# A nanobody against a Trifolium SUMO, variant by variant

The starting design was a 122-residue nanobody set against the helices and strands of a small ubiquitin-related modifier (SUMO) from Trifolium.

Target sequence: MDIEDGDEIDAALYEHWRACINIDVKGQVGYEASYSFQRNRPLKKLMDEYCNQYNLDVSQVGFLFDGRLVQAEQTPHELGIEDGDEILAMLHLRRHV

Starting design: QVQLQESGGGSVQPGGSLTLSCAASGYTSSLTITGWFRQAPGKENEGVAAIARRSGSTTYADSVKGRFTISRDNAKDTVYLRMNSLKPEDTAIYYCASREPTYDEDVARVYWGQGTQVTVSS

Predicted starting complex, target first:
């Protein structure tokens, strides 16, 4: 996303931010981050960003909401994820091959 | 990492004024916009005001226009919310938050402060 100048552009960026939800992602060792995310976008992008931030292989991390595994193409809207909700990241992954 | 610390909350009578501060520390050069949000008991989180860190452009929720002023001091990495003509409905926990873009335009990292209470009552 480009950073845009001017009152009209900044107002649009702020309204976008207000329309997003906040999702907390929490790993087992207290690794956590908060993200602004749209209700109707695939969670793959959030999962990829969390893994990039913590230098994890996304194929080795399971993401859980309400006890169920999140699939990459699902959206917050489809899963009923609301503002302030938490996704657990299970770092079970590169355990011993 | 970025850390945000709010201060300046307190109790005040209707019509009173308070100024909130949000001090940022850490790697703050990547932050693009800082905003104030509030949550009253039993209500959802509400955006109040925001300021673009580079341009200084400001935006306000309709409910606070004309009463609240957001400003910045980039040298101190601090954003201020001056609240005038306070009303009981302004009672809430006020949080500052700063947005950091990621490589993916659909995702932004957000850093939150821990909140500061503002109470407006007679």
């Amino acid at each position: 996303m480009d950073i845009e100048d001017g009152d009209e552009i900044d107002a649009a960026l702020y309204e976008h931010w207000r329309a997003c939800i906040n999702i907390d992602v929490k790993g087992q060792v207290g690794y956590e981050a908060s993200y602004s995310f749209q209700r109707n976008r695939p969670l793959k992008k959030l999962m990829d960003e969390y893994c990039n931030q913590y230098n994890l292989d996304v194929s080795q991390v399971g993401f859980l909401f309400d006890g169920r595994l999140v699939q990459a193409e699902q959206t917050p809207h489809e899963l009923g994820i609301e503002d302030g909700d938490e996704i657990l990241a299970m770092l079970h992954l590169r355990r011993h091959v | 990492q970025v850390q945000l610390q709010e201060s300046g909350g307190g109790s005040v009578q209707p019509g009173g004024s308070l100024t909130l501060s949000c001090a940022a520390s850490g790697y703050t050069s990547s932050l693009t916009i800082t905003g104030w949000f509030r949550q009253a008991p039993g209500k959802e989180n509400e955006g109040v005001a925001a300021i673009a860190r580079r341009s200084g452009s400001t935006t306000y929720a309709d409910s606070v226009k004309g009463r609240f002023t957001i400003s910045r001091d980039n040298a101190k990495d601090t954003v201020y919310l001056r609240m005038n003509s306070l009303k009981p409905e302004d009672t809430a926990i006020y949080y500052c938050a700063s947005r950091e873009p990621t490589y993916d335009e659909d995702v932004a990292r957000v850093y939150w402060g821990q909140g500061t209470q503002v109470t407006v009552s007679s």

The binder's CDR1 and CDR2 loops lay along the helix carrying target Asp10, Leu13, Tyr14 and Trp17. Its CDR3 loop made backbone hydrogen bonds to the strand at target Ser34 and Ser36, and salt bridges to target Arg41 and Lys45. Numbering runs sequentially along each chain, without an antibody scheme.

Every structure and outcome here was computed, and none was measured in an assay. Each variant was built on the current lead, the best design up to that point, and compared with it. Changes always refer to the binder.

## Variant 1

Ser55→Gln, Asp104→Ala and Asp106→Leu together produced looser predicted binding than the starting design. Position 55 traded its hydrogen bond to target Asp10 for packing against target Asp7. The two CDR3 changes removed the salt bridges to target Arg41 and Lys45, plausibly leaving that positive patch without partners. The changes were not carried forward.

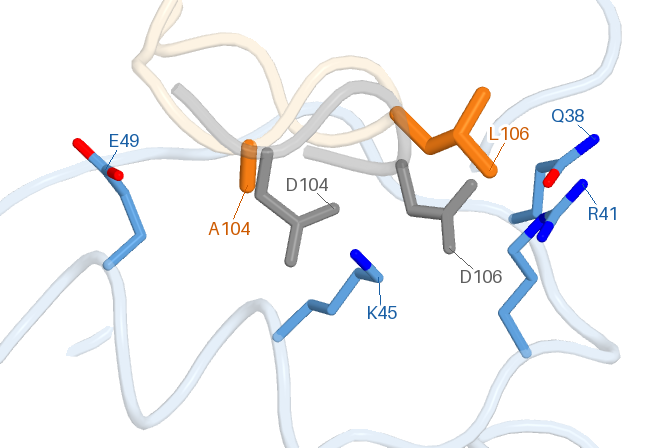
Asp106→Leu and Asp104→Ala near target Gln38, Arg41, Lys45 and Glu49, with old side chains gray, new ones orange and target residues blue. Each close-up shows one of several predicted models, with close polar atoms joined by dashes; the text goes by what most predictions agree on, which may be fewer bonds.

## Variant 2

In the computational screen, Ala108→Gln was predicted to weaken binding. This CDR3 position kept its backbone hydrogen bond to target Ser36 and added packing against target His16. The contacts did not explain the decline, and alanine stayed.

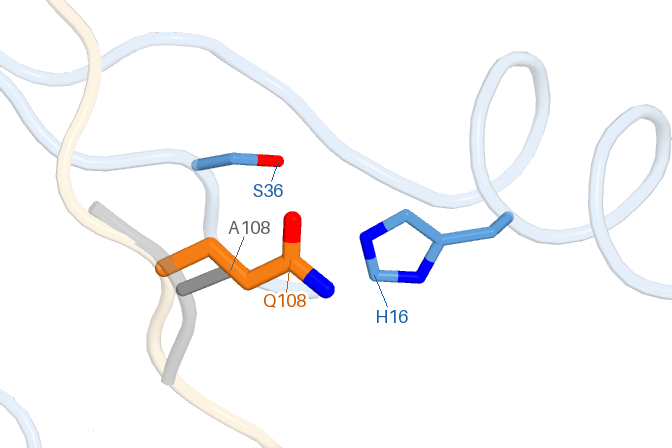
Ala108→Gln beside target His16 and Ser36.

## Variant 3

The Ala52→Ser variant was expected to be about as able to bind as the current lead. In CDR2, serine still rested against target Asp10 and added a hydrogen bond to it, while binder Ile33 lost contact with target Tyr14. Gain and loss may have cancelled, and the lead stood.

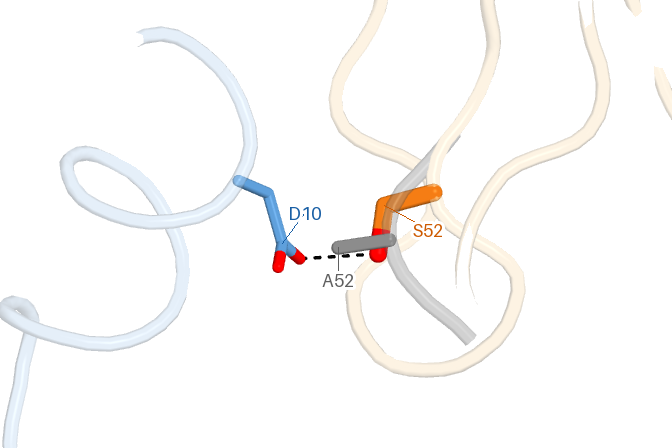
Ala52→Ser beside target Asp10.

## Variant 4

According to the model, Ile33→Val, Gly35→Leu and Val110→Ile decreased binding. The pose shifted, and the smaller Val33 in CDR1 lost target Leu13 and Tyr14. Leu35 pressed against target Trp17, while binder Phe37, Ala97 and position 110 all lost that ring. Added bulk may have displaced the tryptophan's other partners. The set was dropped.

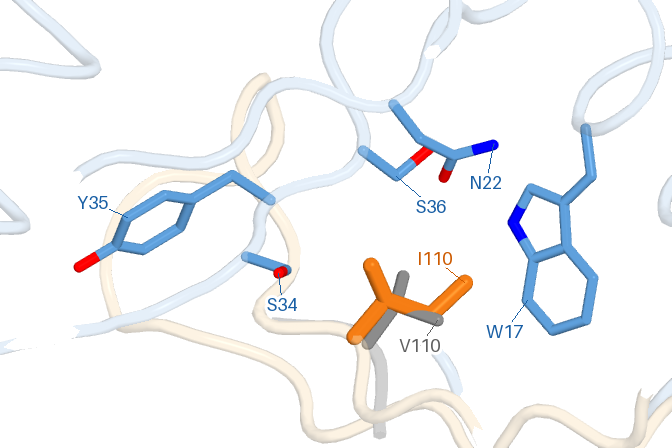
Val110→Ile with target Trp17, Asn22, Ser34, Tyr35 and Ser36.

## Variant 5

Arg99→Trp with Asp106→Trp gave looser modelled binding. Both CDR3 rings found partners: Trp99 met target Tyr14, Trp17 and Ser36, and Trp106 met target His16, Gln38 and Arg41. However, position 106 forfeited its salt bridges, the pose moved, and binder Phe37 and Ala97 left target Trp17. The new packing apparently failed to compensate, and neither change was kept.

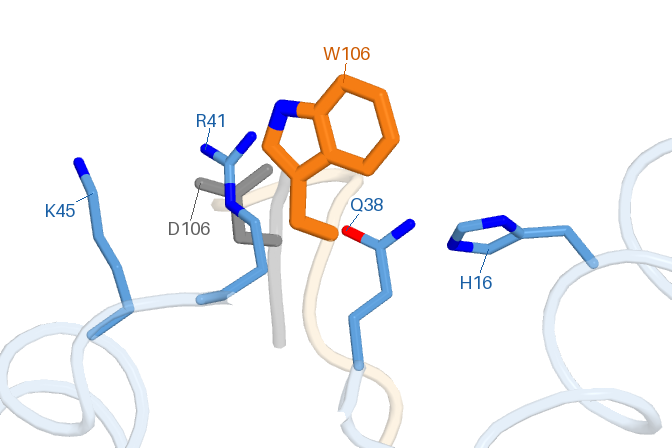
Asp106→Trp among target His16, Gln38, Arg41 and Lys45.

## Variant 6

Pro101→Thr, Asp106→Leu and Val110→Thr were predicted to weaken binding. Position 101 had no lasting target contact before or after. Thr110 gained a hydrogen bond to target Asn22 but stopped packing against target Ser36. Leu106 again could not pair with the charges of target Arg41 and Lys45, a likely contributor. The lead was unchanged.

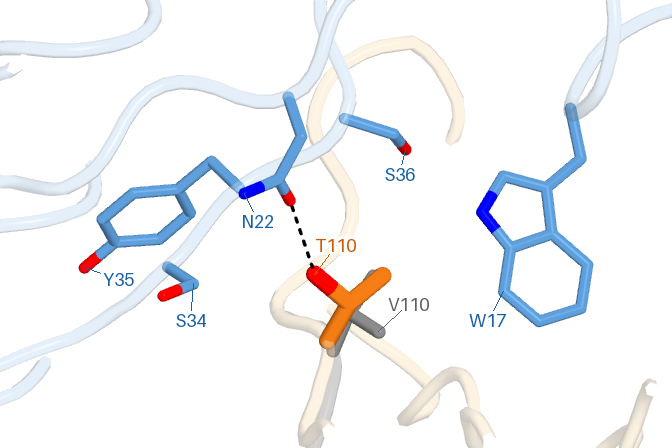
Val110→Thr with target Trp17, Asn22, Ser34, Tyr35 and Ser36.

## Variant 7

Ala97→Trp was expected to leave the binder less able to bind. At the base of CDR3, alanine had sat against target Trp17, whereas tryptophan met target His16. The pose shifted, and binder Ile33 lost target Tyr14 and Trp17. There was probably too little room for a large ring, so alanine remained.

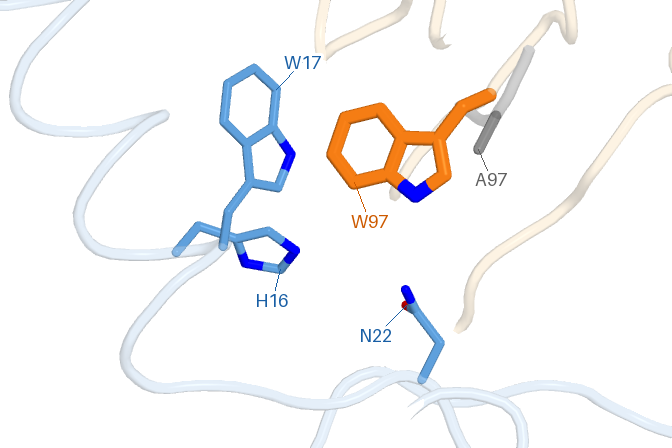
Ala97→Trp near target His16, Trp17 and Asn22.

## Variant 8

According to the model, Ser55→Thr left binding essentially unaffected. Both side chains carry a hydroxyl, and both hydrogen-bonded from CDR2 to target Asp10. The extra methyl group seemed to add nothing, and serine was retained.

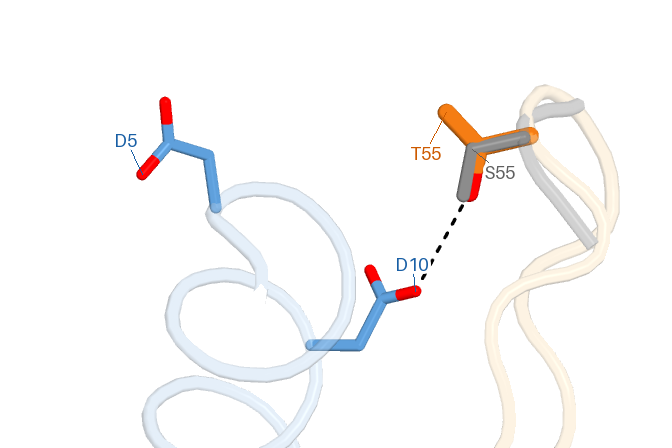
Ser55→Thr near target Asp5 and Asp10.

## Variant 9

Thr32→Ile with Ile33→Tyr, both in CDR1, produced looser predicted binding. Neither residue at 32 made a persistent contact. Tyr33 preserved the packing against target Leu13, Tyr14 and Trp17 and added hydrogen bonds to target Asp10. These contacts did not account for the result, and the pair was set aside.

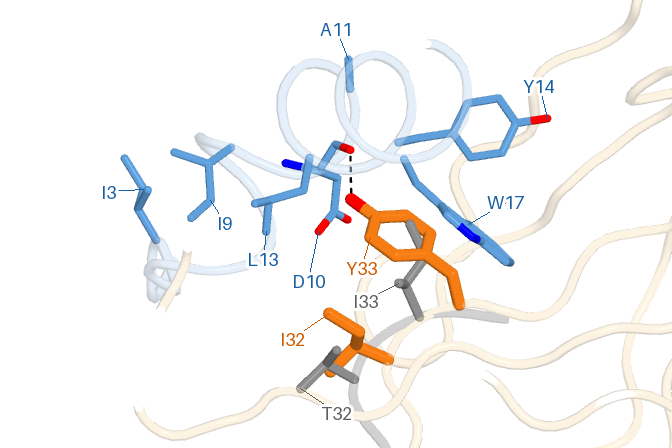
Ile33→Tyr and Thr32→Ile near target Asp10, Leu13, Tyr14 and Trp17.

## Variant 10

In the screen, Ile33→Leu with Arg99→Tyr was predicted to strengthen binding. Leu33 kept isoleucine's partners, target Leu13, Tyr14 and Trp17. Tyr99 stayed against target Trp17 and exchanged target Leu13 for Ser36. In CDR2, Ala52 and Ser57 gained backbone hydrogen bonds with target Tyr14.

An uncharged ring may suit this hydrophobic surface better than arginine, although the earlier variant containing Trp99 had fared worse, and neither change was tested alone. This became the current lead.

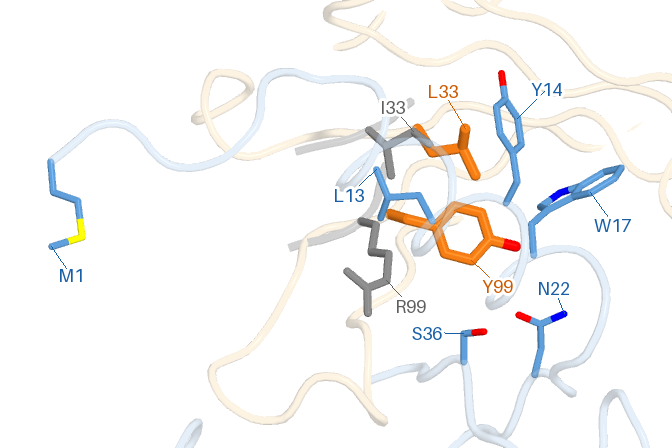
Ile33→Leu and Arg99→Tyr near target Leu13, Tyr14, Trp17 and Ser36.

## Variant 11

Ser57→Trp, Asp104→Leu and Arg109→Ile were expected to leave the binder better able to bind. In CDR2, Trp57 replaced serine's hydrogen bonds with broad packing across target Asp7, Asp10, Ala11 and Tyr14. Leu104 gave up the salt bridge to target Lys45 but lay against it and target Asp48 and Glu49. Ile109 kept target Tyr35 while losing target Ala33 and Gln53.

The pose shifted, bringing binder Tyr99 onto target Leu13 and binder Phe37 onto target Arg18. Fuller coverage of the helix may have helped, though the credit could not be divided. All three changes entered the current lead.

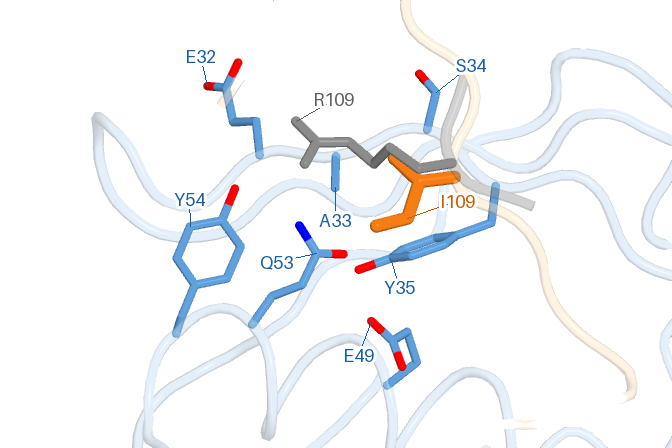
Arg109→Ile near target Ala33, Tyr35 and Gln53.

## Variant 12

According to the model, Trp57→Leu with Thr59→Met sharply decreased binding. Met59 touched target Tyr14 as threonine had, but Leu57 held none of tryptophan's contacts. This suggested that a broad ring was needed to cover that stretch of helix, although methionine may have contributed. Both changes were discarded.

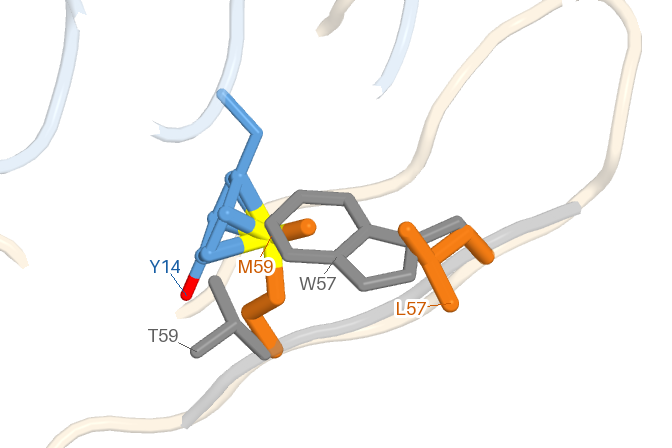
Trp57→Leu and Thr59→Met near target Tyr14, with the old binder laid onto the new pose.

## Variant 13

Ala108→Leu, Ile109→Asn and Val110→Met produced much looser predicted binding. The backbone hydrogen bonds to target Ser34 and Ser36 survived. Polar Asn109, however, lost target Tyr35, and Met110 left target Trp17 while reaching target Asn22 and Tyr35. Backbone pairing was apparently insufficient without well-fitted side chains. The lead stood.

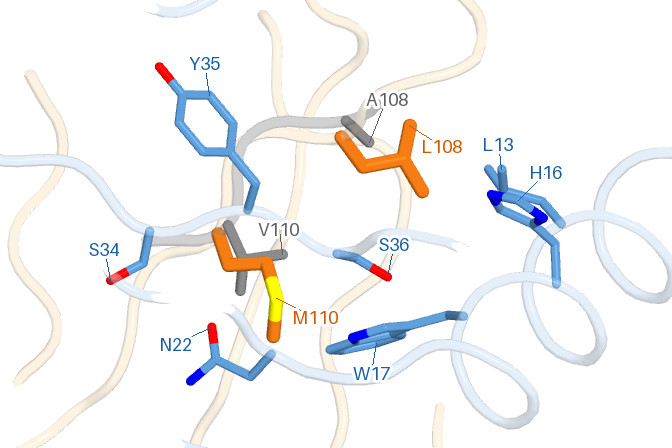
Val110→Met and Ala108→Leu near target His16, Trp17, Asn22, Ser34, Tyr35 and Ser36.

## Variant 14

Leu104→Asp, a return to the starting residue, was predicted to strengthen binding. Aspartate gave up packing against target Asp48 and Glu49 but restored the salt bridge to target Lys45. Nearby, binder Glu105 gained a backbone hydrogen bond with target His16, and binder Asp106 gained hydrogen bonds to target Gln38.

This single change isolated the preference for aspartate over leucine, and implied that the gain in variant 11 had come from Trp57, Ile109 or both. It became the current lead.

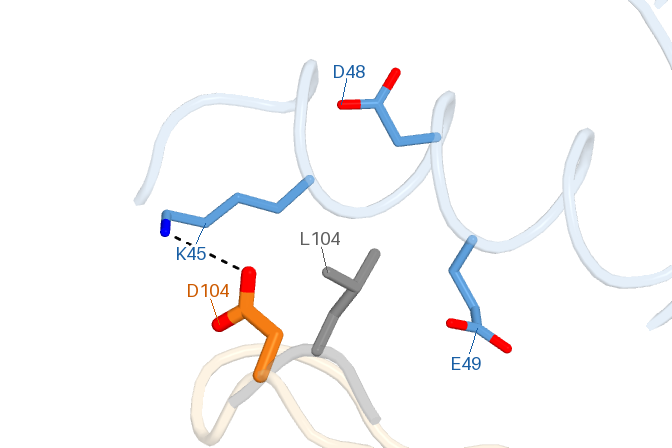
Leu104→Asp beside target Lys45, Asp48 and Glu49.

## Variant 15

Gly35→Gln, Asp104→Met and Val110→Leu were expected to leave the binder far less able to bind. Met104 removed the salt bridge to target Lys45, and Gln35 only grazed target Tyr14. Position 110 lost target Trp17, as did binder Leu33 and Phe37. Damage to both the charged and the hydrophobic patches could explain so large a drop. None was kept.

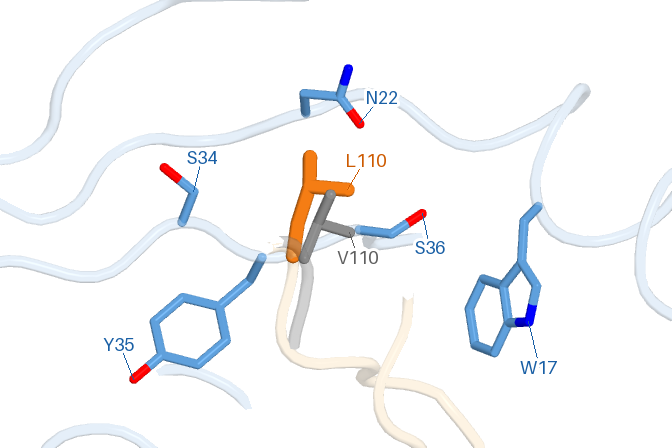
Val110→Leu with target Trp17, Asn22, Ser34, Tyr35 and Ser36.

## Variant 16

According to the model, Thr32→Tyr with Tyr99→Ile decreased binding. Tyr32 kept the contact that threonine by then made with target Leu13, and added a hydrogen bond to target Asp10. Ile99 touched target Trp17 but lost Leu13, perhaps lacking the reach to span both, and binder Val110 slipped off target Trp17. The lead was retained.

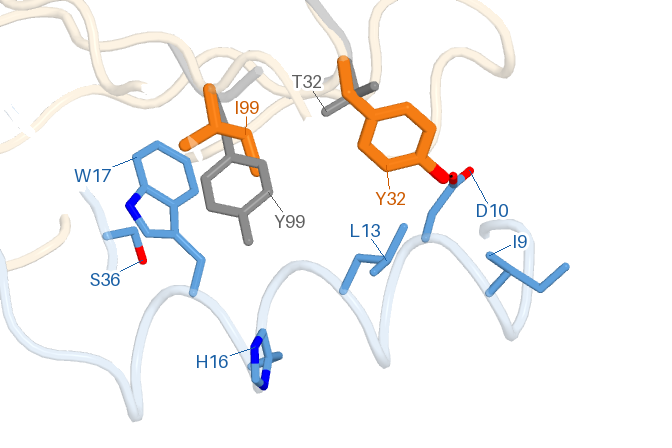
Tyr99→Ile and Thr32→Tyr near target Asp10, Leu13 and Trp17.

## Variant 17

Thr102→Ala, Asp104→Glu and Ile109→Leu gave looser modelled binding. Positions 102 and 109 kept their respective partners, target Glu49 and Tyr35. Glu104 made no salt bridge to target Lys45 and brought its negative charge close to target Asp48, while the neighbouring hydrogen bonds to target His16 and Gln38 disappeared. Side-chain length therefore seemed to matter as well as charge. The changes were dropped.

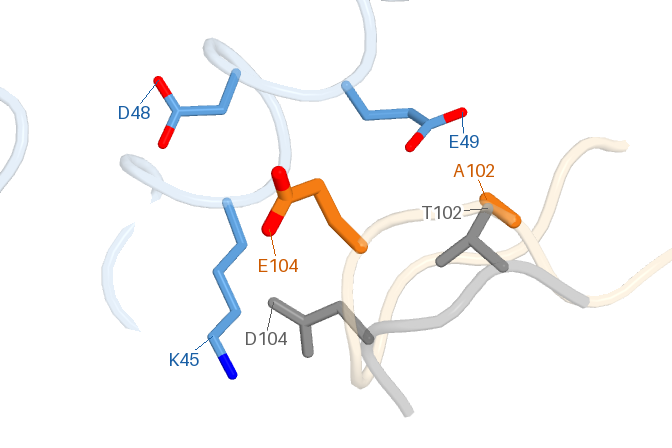
Asp104→Glu and Thr102→Ala near target Lys45, Asp48 and Glu49.

## Variant 18

In the screen, Gly35→Ala with Val107→Ile was predicted to weaken binding greatly. Ile107 stayed against target Tyr35 and Phe37, exchanging target Glu49 for Lys45. Ala35 merely brushed target Tyr14, yet binder Phe37 and Ala97 lost target Trp17. Even a methyl group at 35 may have disturbed that packing, though isoleucine could share the blame. Neither change was kept.

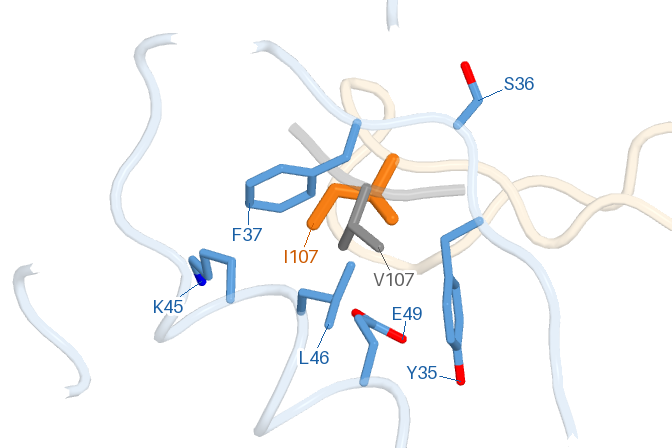
Val107→Ile among target Tyr35, Phe37, Lys45 and Glu49.

## The best design and what the target wants

The best design was variant 14, carrying Ile33→Leu, Ser57→Trp, Arg99→Tyr and Arg109→Ile. Its interface was modelled with confidence, and its predicted binding was far stronger than the starting design's.

Final design: QVQLQESGGGSVQPGGSLTLSCAASGYTSSLTLTGWFRQAPGKENEGVAAIARRSGWTTYADSVKGRFTISRDNAKDTVYLRMNSLKPEDTAIYYCASYEPTYDEDVAIVYWGQGTQVTVSS

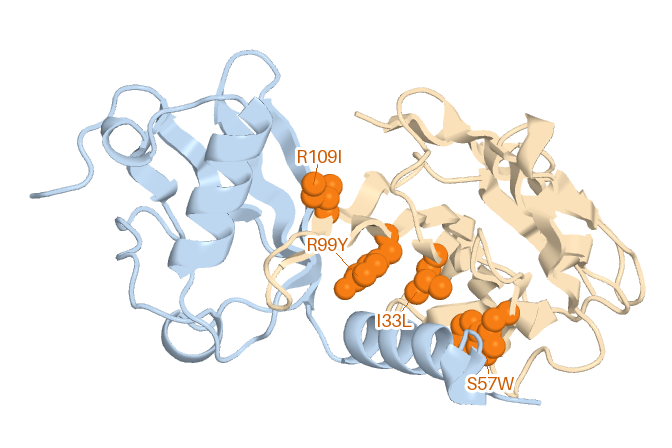
The whole final complex, with the target pale blue, the binder pale orange and side chains that differ from the start as orange spheres.

Along the helix bearing target Leu13, Tyr14 and Trp17, the predictions favored close hydrophobic packing: leucine at binder position 33, tyrosine at 99 and a broad tryptophan at 57. A small hydroxyl side chain at 55 suited target Asp10. Binder Gly35 and Ala97 were best left small, and every variant that replaced Gly35 pulled binder Phe37 off target Trp17.

Along the target strand, they favored backbone pairing supported by compact nonpolar side chains: binder Val107, Ala108, Ile109 and Val110. Facing target Arg41 and Lys45, they favored aspartates at binder positions 104 and 106.

Many of these preferences rested on changes made in combination, so they remained inferences. Taken together, the predictions argued against crowding target Trp17, enlarging binder positions 108 and 110, or replacing either aspartate, even when the substitute made additional contacts.